Substitutions in a minibinder against bacterial 2-nitropropane dioxygenase

The target is the bacterial 2-nitropropane dioxygenase NPD.

Target sequence: MAAPMFLVSGPDMVLAACRSGVIGSFPGPNCRTIEDVEAWMKTICEALTEEDAPWAYNMVCHSSYPRFDAELELVKKYQPPIVITALGGPQRVVEAVHSYGGLVFADVNSVQFAAKAAATGVDGLVLVCAGAGGHTGMVANVAFIEAVRQFFDGIIAVAGGISTGRGIRAAEAMGADLAYMGTAFIPAEESLAHPDYKDMVVRSGASDIVVSASVTGVPASWLKESLRRSGLDPENLPEKGKVQFDDPSQILKGWKDVWSAGQGVGAVNAVEPLGSIVARLAREYTTHELGAVSPPHGLERSARDERPGA

Starting binder, 66 residues: MPTREEKREAVDLVYEAARAKGLRVLEVNADVGPKGNLRVRYRTDREEAPIEAKLYILRFFLRYIR

All structures and binding outcomes here are computed predictions, not measurements.

The first trial makes A49V/I57F in the starting binder, and the pair is predicted to disfavor binding strongly. In the parent, binder A49 on the third strand only grazes target D153, while binder I57 on the second helix rests against target P81 and L103. The variant cannot be placed reliably on the target. A rigid phenyl ring may be too bulky for the isoleucine's space, but the valine could also be responsible.

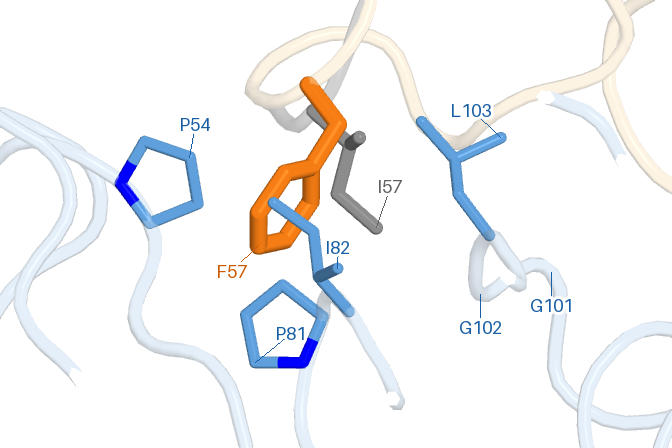
I57F overlaid on the parent's pose near target P81, I82 and L103, with the old side chain gray, the new one orange and target residues blue. Only one of the repeated predictions is pictured each time, with dashes for its possible hydrogen bonds; the description keeps to bonds found in a majority of the models.

In the second trial, the binder bearing E47R/F60L falls far behind the parent in the prediction. Binder E47, on the third strand, sits near the like-charged target D153, so arginine looks sensible on paper. Binder F60, on the second helix, lies against target I23, A53 and P54, a nonpolar patch that leucine might cover less fully. No dependable bound structure emerges, and the two effects cannot be separated.

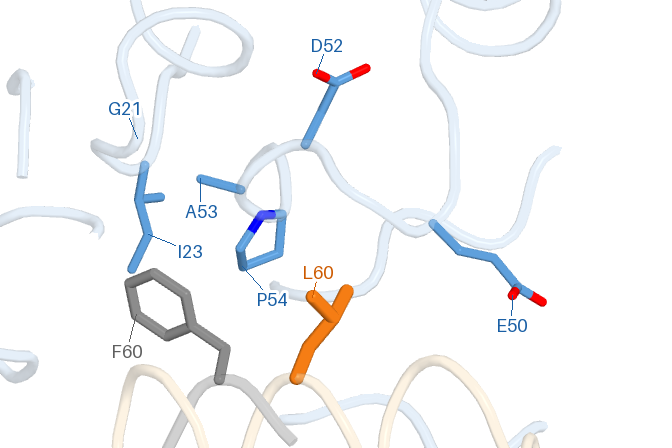
F60L beside target I23, A53 and P54.

The third trial is K35N, and this variant may well bind much more tightly than the parent. The lysine, in a binder loop, both packs against target H98 and hydrogen-bonds to it. Asparagine keeps only the packing, so the contacts do not explain the gain. Possibly a shorter, neutral side chain is easier to settle beside the histidine. K35N becomes the new parent.

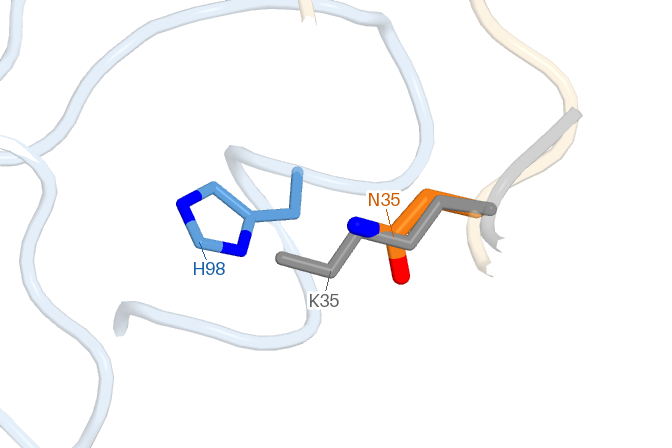
K35N next to target H98.

The fourth trial, K54N, is expected to leave the binder holding the target far less tightly. Binder K54 sits in the loop before the second helix, touching target G101 and forming a backbone-to-backbone hydrogen bond with it. Asparagine could in principle make the same bond, yet the variant finds no convincing pose. The parent's contacts offer no clear reason.

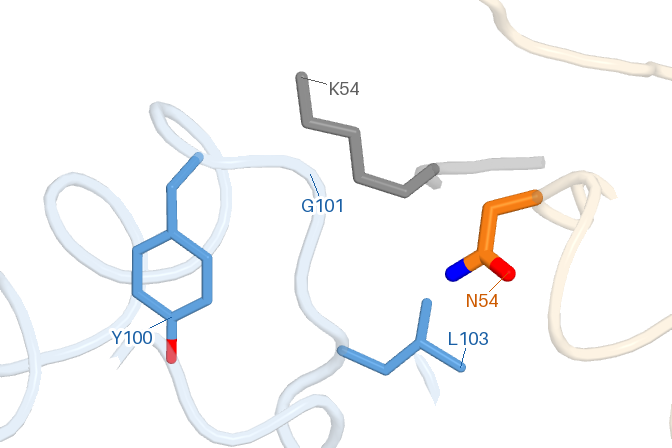
K54N overlaid on the parent's pose near target Y100, G101 and L103.

Introducing I57D in the fifth trial sharply lowers the predicted affinity. The isoleucine's contacts with target P81 and L103 are hydrophobic, and with aspartate no reliable complex forms. The likely cost is twofold: nonpolar packing is lost, and a carboxylate would have to shed water against side chains that cannot compensate it.

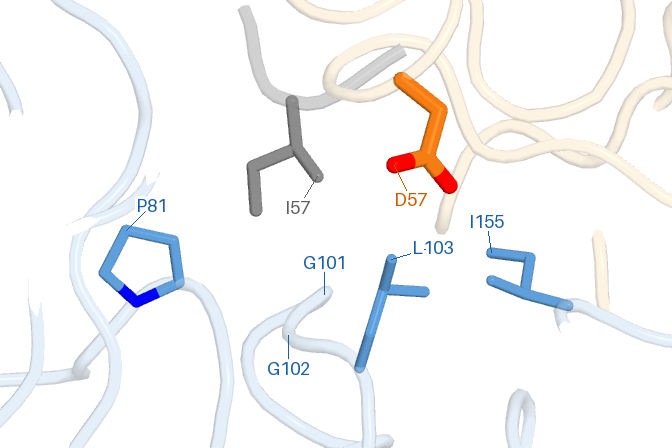
I57D overlaid on the parent's pose near target P81, L103 and I155.

Taken on its own, the sixth trial's E47G appears to favor binding in the model. Glycine makes no lasting contact with the target, but it removes the negative charge near target D153, and relief of that repulsion is a plausible explanation. Elsewhere, binder R66 gains a hydrogen bond to the backbone of target G154, while binder A49 loses its contact with D153. The earlier E47R also removed the acid, but it came with F60L and so is no clean test of this idea. The parent is now K35N/E47G.

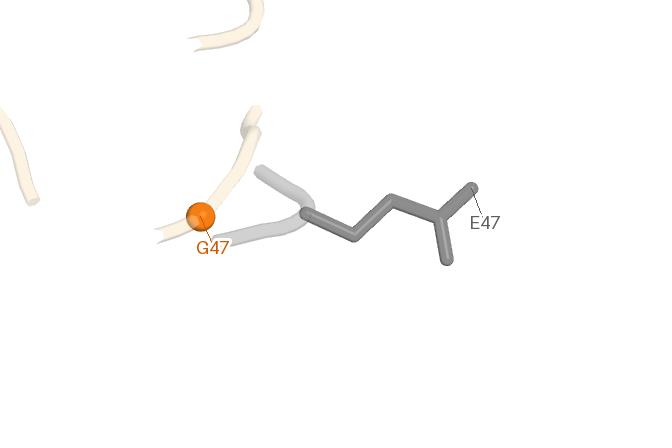
E47G with the earlier binder overlaid on the new pose, and no target residue near enough to draw.

In the seventh trial, the binder bearing Y56K is predicted to underperform the parent by a wide margin. Binder Y56, on the second helix, lays its ring against target E50 and P81. Lysine might be expected to pair with that glutamate, but the variant has no trustworthy pose. This suggests that the broad aromatic surface is worth more here than a complementary charge.

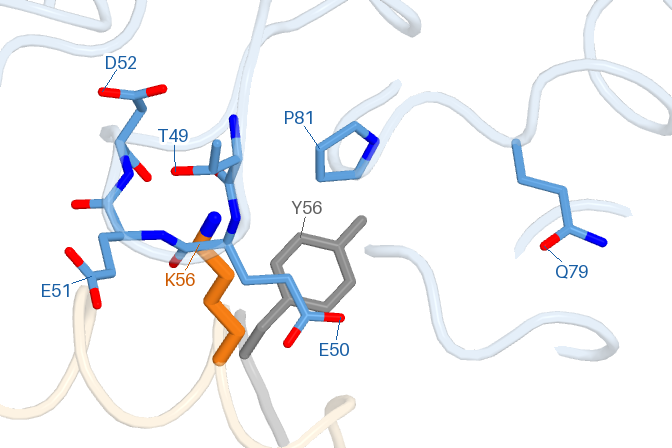
Y56K overlaid on the parent's pose near target E50, D52 and P81.

The eighth trial's variant, A53Y, is computed to bind much less tightly than the parent. Binder A53, on the third strand, puts its methyl group against target L103. With tyrosine the binder no longer docks convincingly, probably because such a close contact leaves no room for a ring.

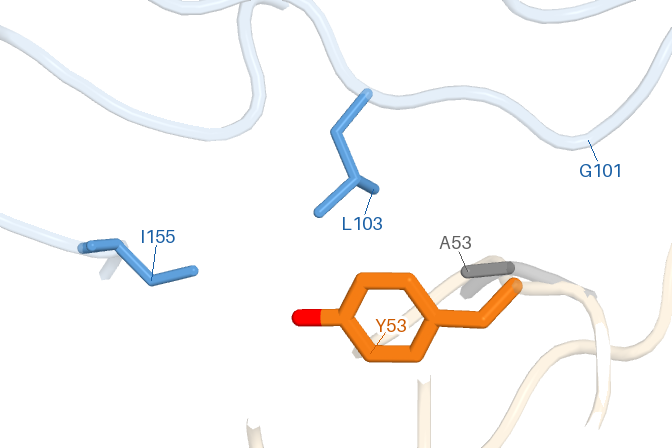
A53Y beside target G101, L103 and I155.

The ninth trial combines P50V/K54N, which is expected to leave the binder gripping the target more tightly. Binder P50, on the third strand, only brushes target D153, and valine makes no consistent contact. At binder position 54, asparagine gives up the lysine's hydrogen bond to target Q79, keeps the contacts with G101, and adds a hydrogen bond to the backbone of Y100. Binder Y56 also gains packing on target P54 and hydrogen bonds to the backbone of target D52 and A53.

K54N was strongly unfavorable in the fourth trial, so its effect seems to depend on context. Valine restores a backbone NH that proline lacks and may regularize the strand, but E47G has also arrived since then, so neither new substitution can take the credit alone. Both carry forward, making the parent K35N/E47G/P50V/K54N.

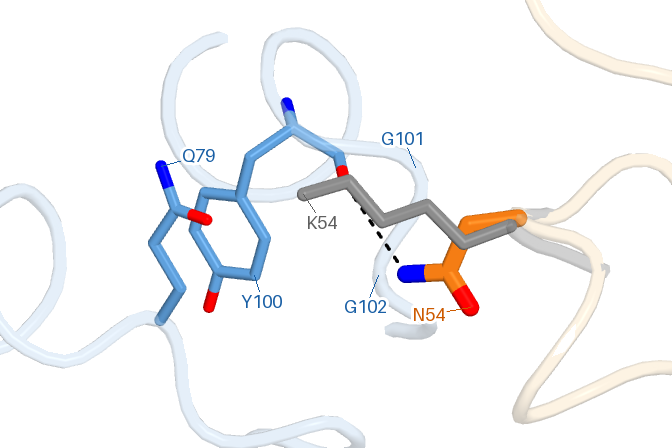
K54N among target Q79, Y100, G101 and G102.

Introducing N35R/Y56H in the tenth trial greatly lowers the modelled affinity. Binder N35, which in this parent both packs on and hydrogen-bonds to target H98, becomes an arginine that reaches Y100 and the backbone of S99 instead. Histidine at binder position 56 still touches target E50 and P54 and bonds to nearby backbone, but loses P81. The binder shifts, N37 loses its hold on target H98 and G101, and R59 loses its salt bridge to target E50. New contacts from binder R46 to target R149 and binder F61 to target I23 apparently do not compensate. Either substitution could be driving the shift.

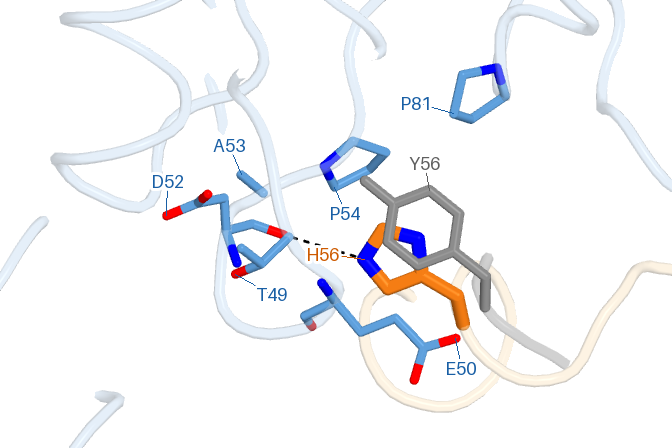
Y56H beside target E50, D52, P54 and P81.

The eleventh trial's F61Y appears, by prediction, to disfavor binding. Binder F61, on the second helix, nestles among target I82, L103, F105, I155 and L178. Tyrosine retains only L103 and I155. Its hydroxyl is probably unwelcome in this hydrophobic pocket and keeps the ring from seating as well.

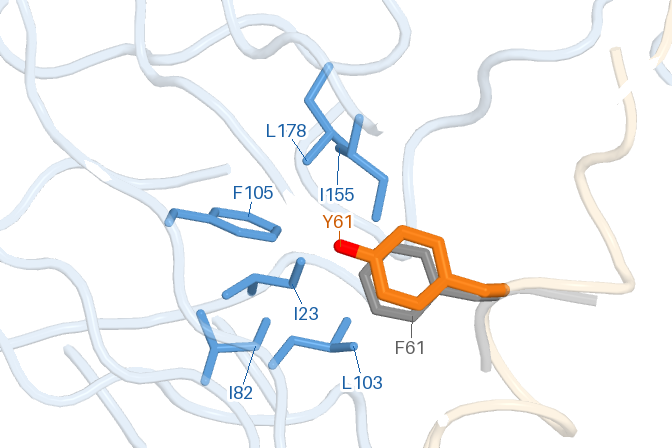
F61Y among target I82, L103, F105, I155 and L178.

In the twelfth trial, the binder bearing R66Y underperforms the parent in the model. The binder's C-terminal arginine forms a salt bridge with target D177 and hydrogen bonds to the backbone of D153 and G154, despite lying near the positive R149. Tyrosine loses all of this and merely grazes target A310. The arginine's polar contacts seem to outweigh the nearby repulsion.

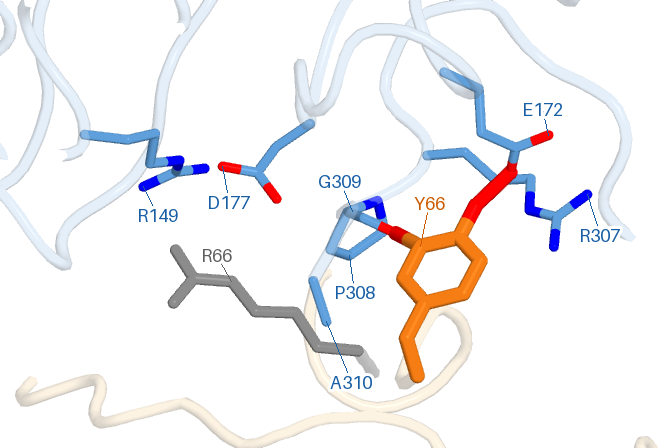
R66Y near target R149, D177 and A310.

The thirteenth trial's variant, E52Q, is predicted to bind far less tightly than the parent. On the binder's third strand, glutamate and glutamine alike make only marginal contact with target L103 and D123. The losses are elsewhere: binder N35 and N37 stop hydrogen-bonding to target H98, and binder N54 loses its bond to the Y100 backbone. The glutamate may help organize these residues indirectly, but its own target contacts do not show how.

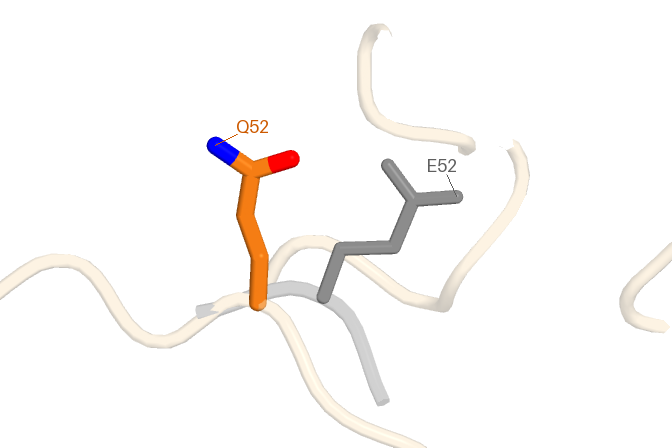
E52Q, with no target residue near enough to draw.

The fourteenth trial, D31E/Y56K, is expected to leave the binder attached far more weakly. Binder position 31, on the first strand, has no persistent target contact with either acid. Lysine at position 56 abandons the tyrosine's site around target E50, P54 and P81, instead hydrogen-bonding to H98 and forming a salt bridge with D123. The pose moves, and binder F61 loses target F105. Since Y56K alone was also very unfavorable, it is the likelier cause, though D31E is never tested separately.

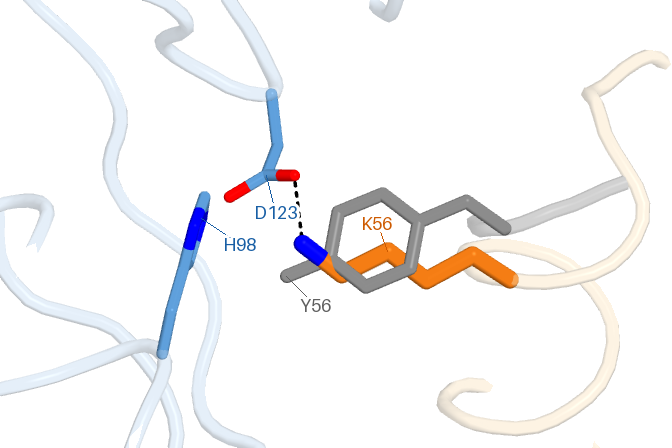
Y56K near target H98 and D123, with the earlier binder overlaid on the new pose.

The best design overall is the ninth trial's, K35N/E47G/P50V/K54N, which has a confidently modelled interface and is predicted to bind far better than the starting binder.

Final sequence: MPTREEKREAVDLVYEAARAKGLRVLEVNADVGPNGNLRVRYRTDRGEAVIEANLYILRFFLRYIR

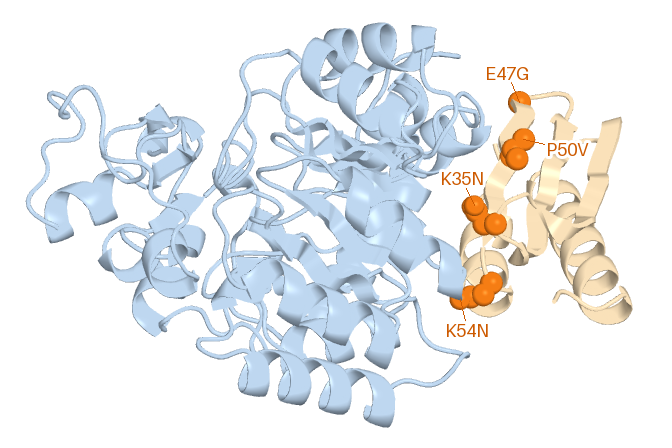
The final complex, with the target pale blue, the binder pale orange and side chains that differ from the start as orange spheres.

For this target, the predictions favor a hydrophobic center supplied by the binder's second helix. F61 fills the pocket around target I82, L103, F105, I155 and L178, I57 covers P81 and L103, and F60 covers I23, A53 and P54, although F60 is only changed as part of a pair. Binder Y56 adds an aromatic face and hydrogen bonds to the target backbone, while binder I51 and a small side chain at 53 fit against target L103.

Around that center, the predictions favor short polar side chains toward target H98, Y100 and G101: asparagine at binder positions 35 and 37, and at 54 in the company of G47 and V50. They also favor binder R66 against target D177, keeping binder E52, and removing the acid at binder position 47. Binder R59 pairs with target E50 but is untested. The changes they disfavor are a negative charge at binder position 57, a hydroxyl at 61, a bulky ring at 53, and trading the tyrosine at 56 for lysine, even where that creates a new salt bridge.